Side-chain preferences of a minibinder against a Bacteroidota plasmid stabilization system protein

The surface that the binder covers on its target, a plasmid stabilization system protein from Bacteroidota, consists of a helical stretch and the loop that follows it. Lysines and arginines lie at one end, followed by a pair of glutamates and then, in the loop, an asparagine and hydrophobic side chains. The binder is a helical protein of 92 residues that faces this surface with its second and fourth helices.

Target sequence: MEIILVWSQLAERQLRSIYDYYYVKASPSVAKKLTNRIVRKVSILEENPLIGQKEELLVDYTEDYRYLVEGNYKIVYWIQKQTITIAAIFDCRQNPVEMKNIT

Starting design: SLEAALAALREIIRNDGLNVVKIQKLFNRVLKKLPKASEIEKAYEGFVAVVKEAAKENAGDEDARDNAEEILKLLKTIYEYHYQQAKEREAQ

Predicted starting complex, target first:
Amino acid sequence: MEIILVWSQLAERQLRSIYDYYYVKASPSVAKKLTNRIVRKVSILEENPLIGQKEELLVDYTEDYRYLVEGNYKIVYWIQKQTITIAAIFDCRQNPVEMKNIT
Amino acid sequence: SLEAALAALREIIRNDGLNVVKIQKLFNRVLKKLPKASEIEKAYEGFVAVVKEAAKENAGDEDARDNAEEILKLLKTIYEYHYQQAKEREAQ
């Protein structure tokens, strides 16, 4: 049974924004290292879709929302059958209310 | 077997170094085949020991140290998930 991992347009933009921010703020090397670490963290879902913690702020929605943490970033995803959708990447230091905007 | 799994891990390290994706994928596949929490714990301890050994052998290489740190965090995350699942099955 094959797991399909899909990135939402929002998550792709957020990953790109993280890269662009650190490209300018620090260096291309730092930007690449950080974003690669996020992508590698996401890849563990291919083998274990349910490994993330349930997202309590989204428990009332029909989708099974979960998250992983990498450094200061919270990677929110949801699962439907064999598809994992990376929904968003938030800075953990920010207000949790922003996560409701991904629905 | 655990010995075969550790041999595969050492092969990855020899051929690809401390490759984060390959090592975490191997660990996940090994743990899926282990029904008992005690076996999962032994596999975790074995993988950790091998990764730490490789990190020591490459202590002067900053990239190797960074990768080892990332691998050890991923191994712990994967281990805790599978260990808890196994403990819950054993309690039923």
């Amino acid at each position: 049974m094959e797991i399909i991992l899909v990135w939402s347009q929002l998550a792709e933009r957020q990953l790109r924004s993280i890269y662009d921010y650190y490209y300018v703020k620090a260096s291309p090397s730092v930007a690449k290292k950080l974003t690669n670490r996020i992508v590698r963290k996401v890849s563990i879902l291919e083998e274990n879709p349910l490994i993330g913690q349930k997202e309590e702020l989204l428990v009332d929605y029909t989708e099974d929302y979960r998250y992983l943490v990498e450094g200061n970033y919270k990677i929110v995803y949801w699962i439907q059958k064999q598809t994992i959708t990376i929904a968003a990447i938030f800075d953990c230091r920010q207000n949790p209310v922003e996560m409701k905007n991904i629905t | 077997s655990l010995e075969a799994a550790l041999a595969a891990l050492r092969e990855i390290i020899r051929n690809d170094g401390l490759n984060v994706v390959k090592i975490q994928k191997l660990f996940n596949r090994v743990l899926k085949k282990l029904p008992k929490a005690s076996e999962i714990e032994k596999a975790y301890e074995g993988f950790v020991a091998v990764v730490k050994e490789a990190a020591k052998e490459n202590a002067g290489d900053e990239d190797a140290r960074d990768n080892a740190e990332e691998i050890l965090k991923l191994l712990k995350t994967i281990y805790e998930y599978h260990y808890q699942q196994a403990k819950e099955r054993e309690a039923q």

Each mutant is made from the best design so far and ranked against it. All structures and outcomes are computed, so they describe the predicted quality of an interface that no experiment has tested.

1. Tyr81→His lowers the predicted affinity. On helix 4 of the binder, the tyrosine lies against Asn48, Leu50 and Ile51 of the target loop, whereas histidine reaches only Ile51. The smaller, more polar ring probably covers this largely hydrophobic patch less well, and tyrosine is retained.

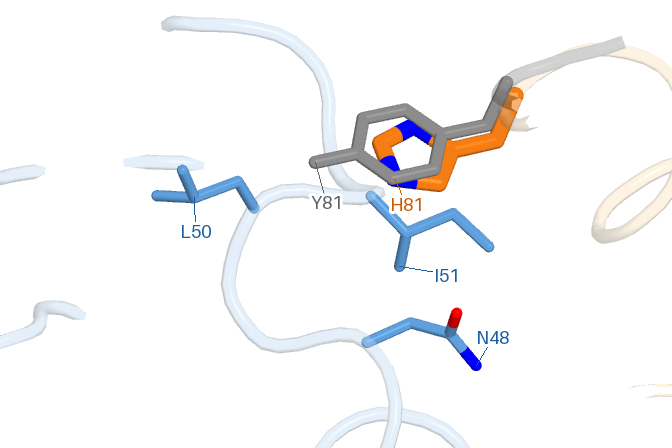
Tyr81→His beside target Asn48, Leu50 and Ile51, with the old side chain in gray, the new one in orange and target residues in blue. Only one of the repeated predictions is pictured each time, with dashes for its possible hydrogen bonds; the text goes by what most predictions agree on, which may be fewer bonds.

2. With Thr77→Glu, the design is more likely to bind, by the model. This helix 4 position gives up a contact with target Ile51 and forms a salt bridge with target Lys41, while binder Lys32 settles against target Glu47. Pairing with the lysine appears to be worth more than the small nonpolar contact it replaces. This mutant becomes the best design so far.

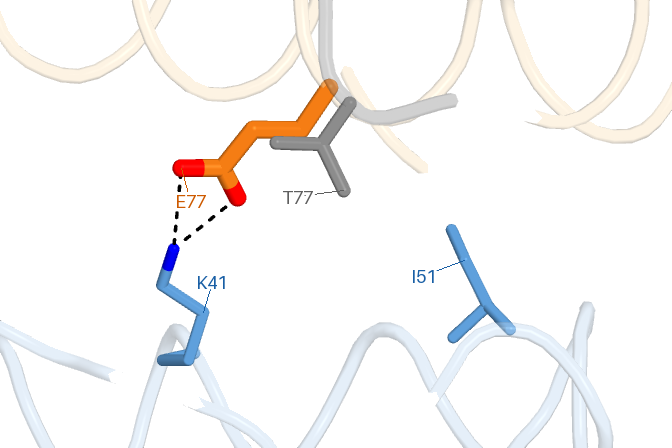
Thr77→Glu with target Lys41 and Ile51.

3. Predicted affinity is lower for Glu77→Trp. The indole spreads over target Lys41, Ile44, Ile51 and Leu68, and binder Leu74 comes into contact with target Ile44, but the salt bridge is gone. Wider coverage does not seem to repay the loss of the charge pair, so Glu77 stays.

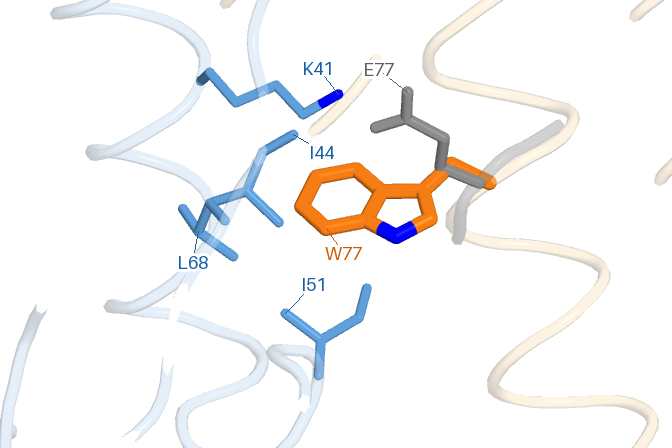
Glu77→Trp among target Lys41, Ile44, Ile51 and Leu68.

4. Glu77→Ile makes binding less likely in the model. Isoleucine touches target Ile51, as the original threonine did, and has no charge to offer target Lys41. Glutamate, which is kept, now outranks a small polar, an aromatic and an aliphatic residue, suggesting that its charge is what matters here.

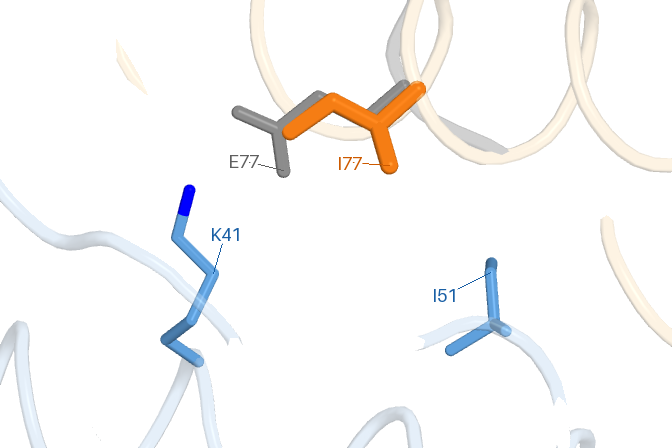
Glu77→Ile with target Lys41 and Ile51.

5. Glu39→Asp leaves predicted affinity about the same. Neither acid makes a lasting contact with the target from this position on helix 3. Elsewhere, binder Asp63 gains a salt bridge to target Lys33 and binder Tyr81 loses its contact with target Asn48, with no evident net effect. The mutation is not carried forward.

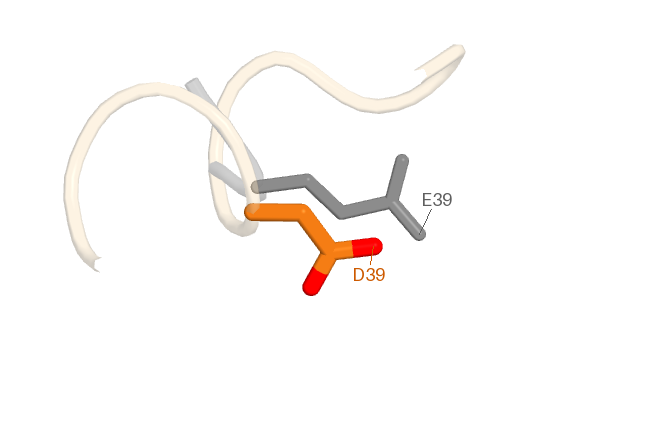
Glu39→Asp, with no target residue near enough to be drawn.

6. For Asn28→Arg, predicted affinity is far lower. The asparagine, on helix 2, rests against target Glu47 and hydrogen-bonds to target Asn48. Arginine might seem a natural partner for the glutamate, yet the model can no longer place the binder with confidence. A plausible reading is that the site is too tight for so long a side chain. Asn28 remains.

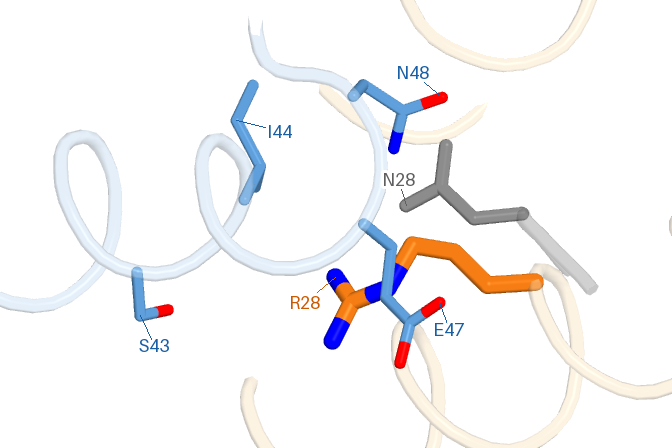
Asn28→Arg near target Ser43, Ile44, Glu47 and Asn48.

7. The mutant combining Val20→Arg, Asn28→Tyr and Glu70→Tyr is much less likely to bind, by the model, and is set aside. Beforehand, binder Val20 on helix 2 touches target Arg40, and binder Glu70 on helix 4 forms a salt bridge with the same arginine. Afterwards, no reliable arrangement of the complex emerges. Placing a positive charge by Arg40, removing its acidic partner and crowding binder position 28 could each contribute, but their effects cannot be separated.

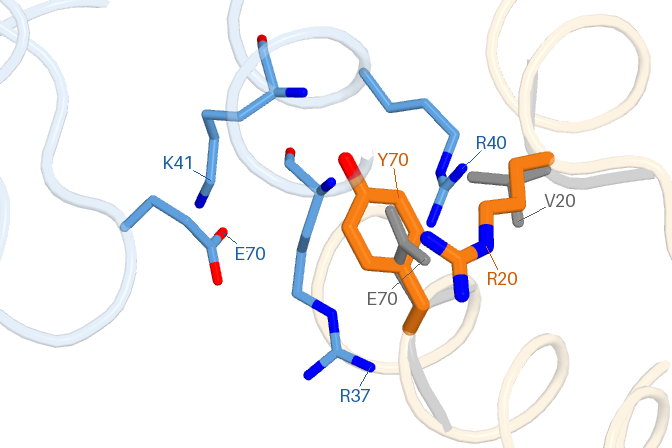
Glu70→Tyr and Val20→Arg, overlaid on the earlier design's pose, with the target's Arg37, Arg40, Lys41 and its own Glu70.

8. Ile78→Gly sharply lowers predicted affinity. The isoleucine, on helix 4, only grazes target Asn48 and Ile51, so direct contacts hardly explain why the binder's placement becomes uncertain without it. It may support the neighbouring interface residues, and glycine would both leave a cavity and tend to weaken the helix. Isoleucine is kept.

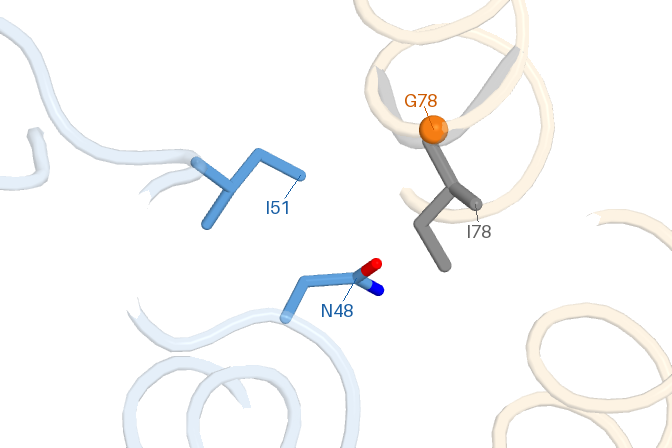
Ile78→Gly, overlaid on the earlier design's pose, with target Asn48 and Ile51.

9. Glu70→Met gives a design that the model finds far less likely to bind. Methionine still lies along target Arg37 and Arg40, and also reaches Lys41, but it cannot form the salt bridge to Arg40. Binder Val21 and Leu74 lose their contacts with target Arg40 and Lys41, respectively, and binder Lys73 ends up near the like charge of Lys41. New contacts, including a hydrogen bond from binder Asn67 to target Arg40, do not compensate. This basic patch appears to need an acid opposite it, and Glu70 stays.

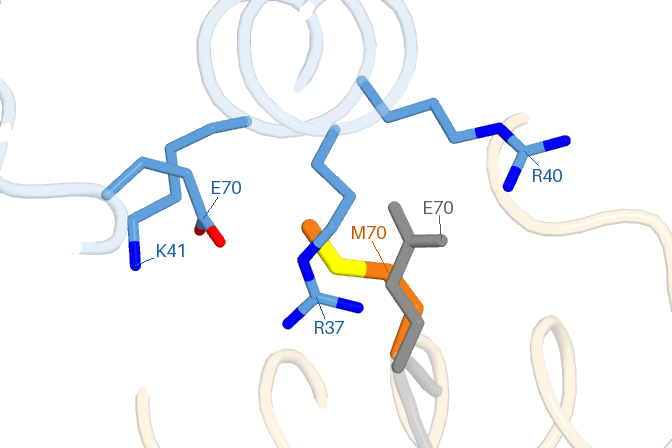
Binder Glu70→Met with target Arg37, Arg40, Lys41 and Glu70.

10. After Lys32→Gln, predicted affinity is essentially unchanged. Glutamine preserves the hydrogen bond from this helix 2 position to the backbone of target Glu47, but loses the lysine's salt bridge and packing with that residue. Either those contacts add little, or a new salt bridge between binder Asp63 and target Lys33 offsets their loss. The best design so far keeps Lys32.

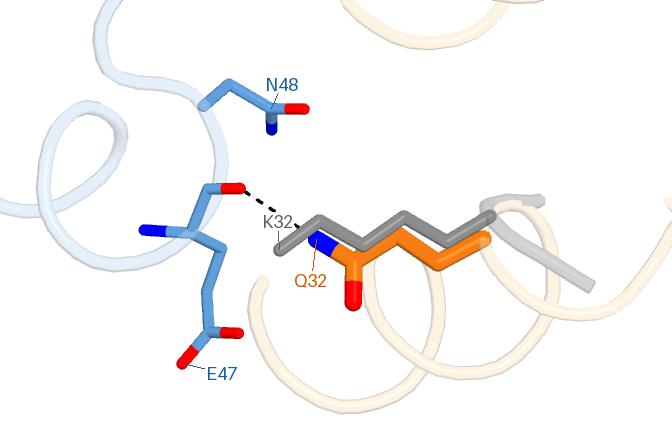
Lys32→Gln beside target Glu47 and Asn48.

11. Together, Asn28→Gln, Lys32→Gln and Asp66→Gln bring a large fall in predicted affinity. Gln28 hydrogen-bonds to the backbone of target Ile44 instead of to Asn48, and binder His82 also loses its hydrogen bond to Asn48. Gln32 keeps the backbone bond to target Glu47, while Gln66, on helix 4, turns a salt bridge with target Lys33 into a hydrogen bond. Because Lys32→Gln alone is tolerated, suspicion falls on the other mutations and the disruption around Asn48, although neither mutation is isolated. None is kept.

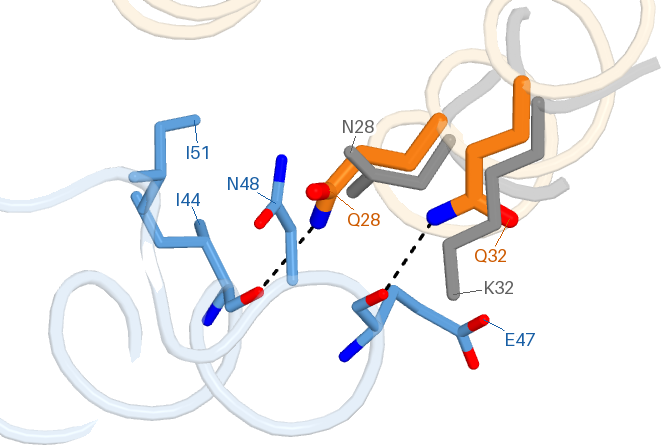
Asn28→Gln and Lys32→Gln with target Ile44, Glu47, Asn48 and Ile51.

12. Glu41→Lys, on helix 3 of the binder, raises predicted affinity. Neither side chain is in stable contact with the target, and the changes elsewhere are losses: binder Gln24 no longer hydrogen-bonds to target Ser43, and binder Lys32 and Tyr81 lose their packing with target Glu47 and Asn48, respectively. The contacts do not explain the gain, which might arise within the binder's own fold. This mutant is now the best design so far.

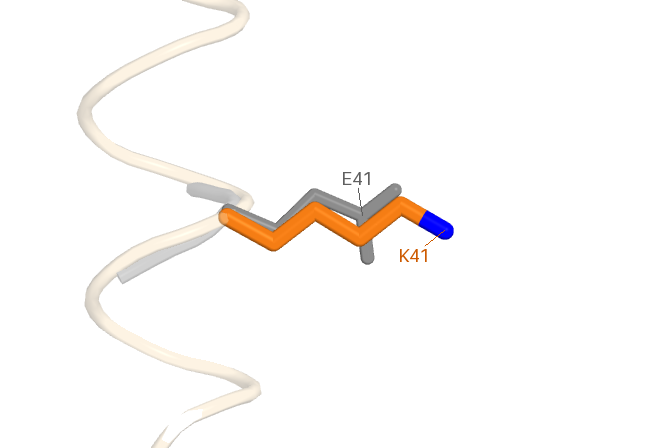
Binder Glu41→Lys, with no target residue close enough to show.

13. With Asp63→Trp, Glu70→Asp and Leu74→Trp, all on helix 4, modelled binding becomes far less likely. The original residues form salt bridges to target Lys33 and Arg40 and a contact with target Lys41, respectively, whereas the mutant has no dependable docked position. Aspartate may be too short to reach Arg40, or the tryptophans too bulky to fit. No single mutation can be blamed, and all are discarded.

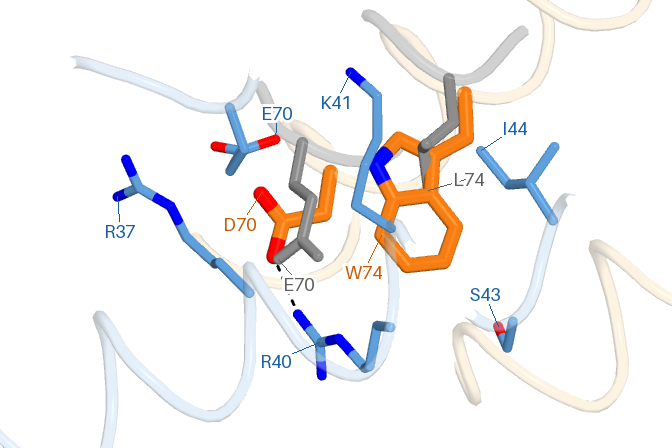
Binder Leu74→Trp and Glu70→Asp with target Arg37, Arg40, Lys41, Ser43, Ile44 and Glu70.

14. The mutant combining Leu26→Asp, Asn28→Ser and Lys56→Glu has a far higher predicted affinity. Serine keeps the asparagine's contact with target Glu47 and its hydrogen bond to Asn48, while positions 26 on helix 2 and 56 on helix 3 have no persistent target contact before or after. Binder Gln24 now hydrogen-bonds to target Ser43 and touches Ile44, and binder Lys25 lies against target Glu47, although binder Leu74 leaves target Lys41. The smaller serine may let helix 2 sit closer, but the added acids could also contribute. All three mutations pass into the best design so far.

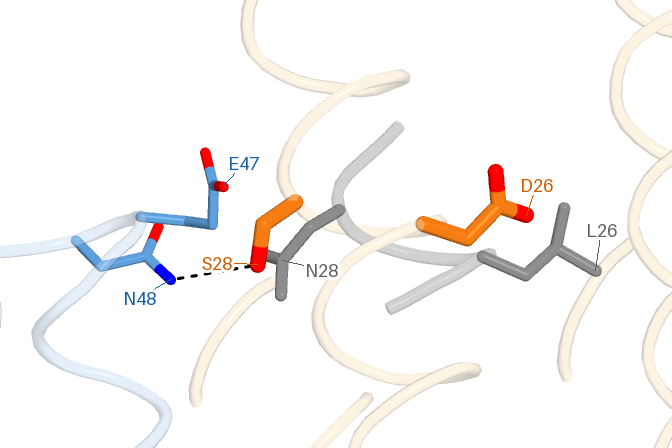
Asn28→Ser and Leu26→Asp with target Glu47 and Asn48.

15. Leu74→Tyr is about as likely to bind as its parent, by the model. Leucine touches target Ile44, and tyrosine extends that contact to target Lys41. Binder Lys25 gains packing against target Glu46, and binder Lys73 pairs with the target's Glu70 but also approaches the positive charge of target Lys41. These effects may cancel, and leucine is retained.

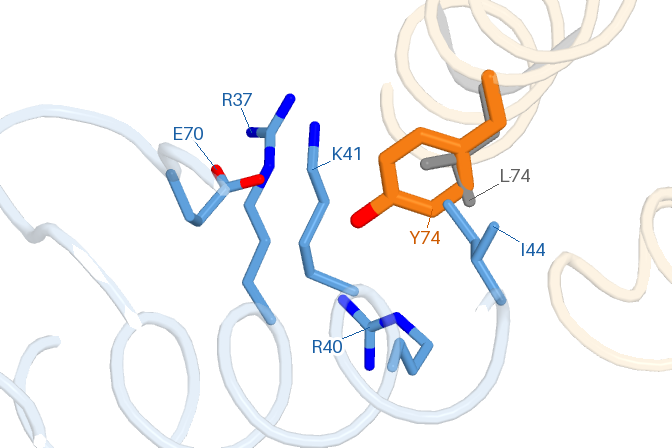
Leu74→Tyr with target Arg37, Arg40, Lys41, Ile44 and Glu70.

16. Ser28→Arg greatly reduces predicted affinity. In place of serine's contacts with target Glu47 and Asn48, there is no confidently modelled complex. Arginine has now had this effect when replacing both asparagine and serine, which strengthens the inference that space here is limited. Ser28 stays.

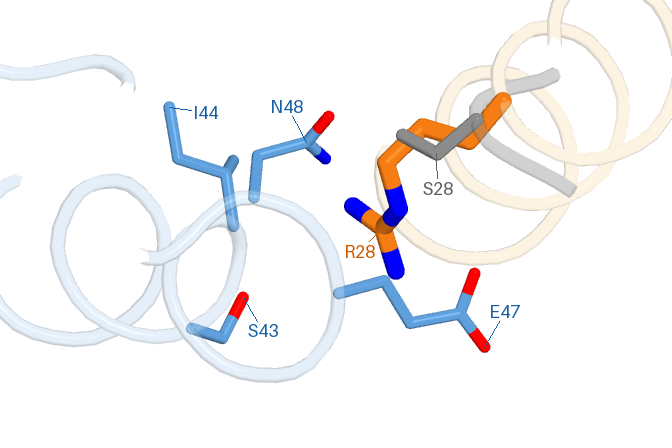
Ser28→Arg near target Ser43, Ile44, Glu47 and Asn48.

17. The model rates Ile78→Arg as much less likely to bind. As with glycine, replacing a residue that merely brushes target Asn48 and Ile51 leaves the binder without a well-defined position. Since removing the side chain and making it long and charged are both costly, Ile78 probably serves as hydrophobic support just beneath the interface. It is retained.

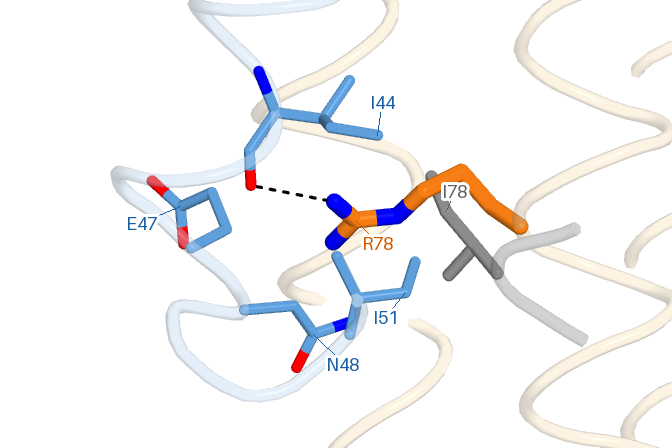
Ile78→Arg with target Ile44, Glu47, Asn48 and Ile51.

18. Gln24→Met, Lys25→Arg and Ser28→His, all on helix 2, together give a far lower predicted affinity. Met24 loses the glutamine's contacts with target Ser43 and Ile44, and Arg25 loses the lysine's salt bridge to target Glu46 and its contact with Glu47. His28 still touches Glu47 and hydrogen-bonds to target Asn48, but binder Arg29 parts from Glu47 and binder Lys32 loses its bond to that residue's backbone. The larger histidine may prop the helix away from the target, though the other mutations could equally be responsible. The set is not carried forward.

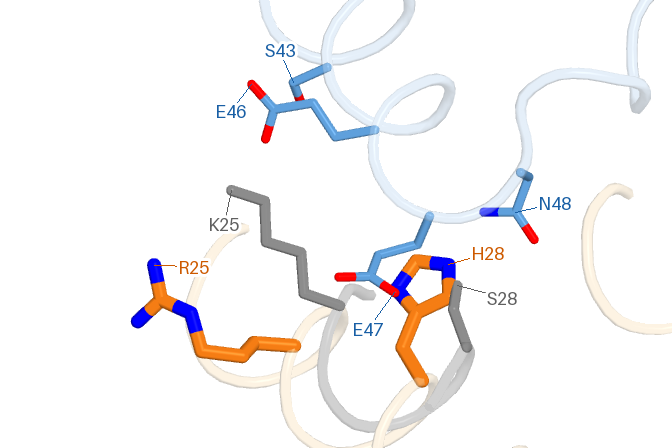
Ser28→His and Lys25→Arg with target Ser43, Glu46, Glu47 and Asn48.

19. Asp66→Asn makes no appreciable difference to predicted affinity. The aspartate forms a salt bridge with target Lys33, whereas the neutral amide holds no regular contact. This charge pair, at one end of the site, therefore seems to contribute little. The design keeps Asp66.

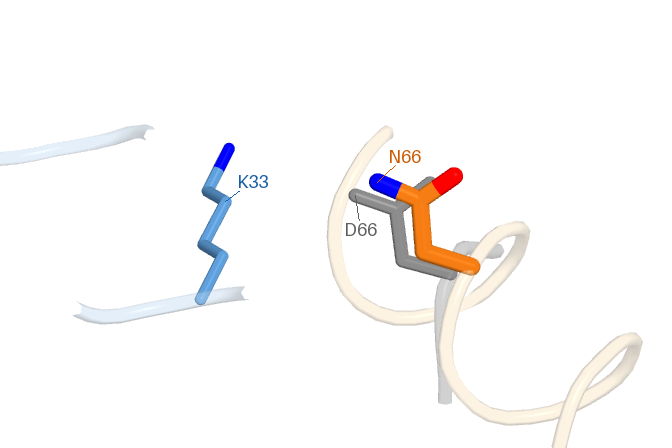
Asp66→Asn with target Lys33.

The best design overall is mutant 14, which differs from the start by Leu26→Asp, Asn28→Ser, Glu41→Lys, Lys56→Glu and Thr77→Glu. Its predicted affinity is far higher than that of the starting design, and its interface is modelled with confidence.

Final design: SLEAALAALREIIRNDGLNVVKIQKDFSRVLKKLPKASEIKKAYEGFVAVVKEAAEENAGDEDARDNAEEILKLLKEIYEYHYQQAKEREAQ

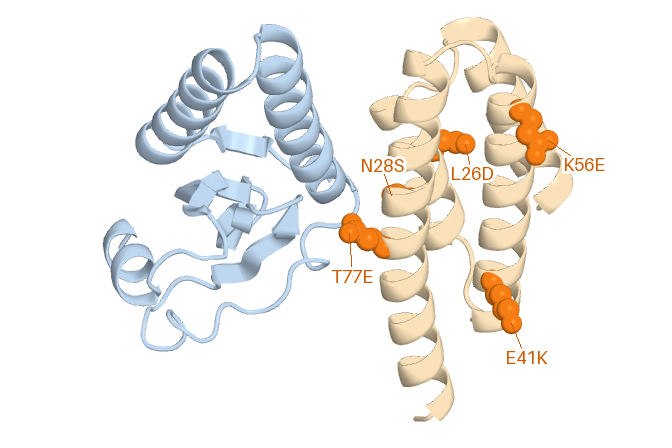
The whole final complex, with the target in pale blue, the binder in pale orange and the side chains that differ from the start as orange spheres.

Against this target, the predictions favor acids on helix 4 opposite the basic patch, with binder Glu70 paired to target Arg40 and binder Glu77 to target Lys41. Hydrophobic replacements at either position rank lower even when they touch more of the target. Nonpolar contact comes instead from binder Val20 and Val21 along target Arg40, from leucine or tyrosine at position 74 against target Ile44, and from Tyr81, preferred to histidine, over target Leu50 and Ile51. Binder Ile78 is best left in place despite its slight contact.

On helix 2, the predictions favor a small hydrogen-bonding residue at position 28, serine or asparagine, which joins His82 of helix 4 in engaging target Asn48. Around it in the final design, Gln24 meets target Ser43 and Ile44, and Lys25, Arg29 and Lys32 face the acidic pair of target Glu46 and Glu47. The salt bridges from binder positions 32 and 66 each appear dispensable. The changes most clearly to avoid, by the model, are a long side chain such as arginine at position 28, loss of the acid at position 70, and glycine or arginine at position 78.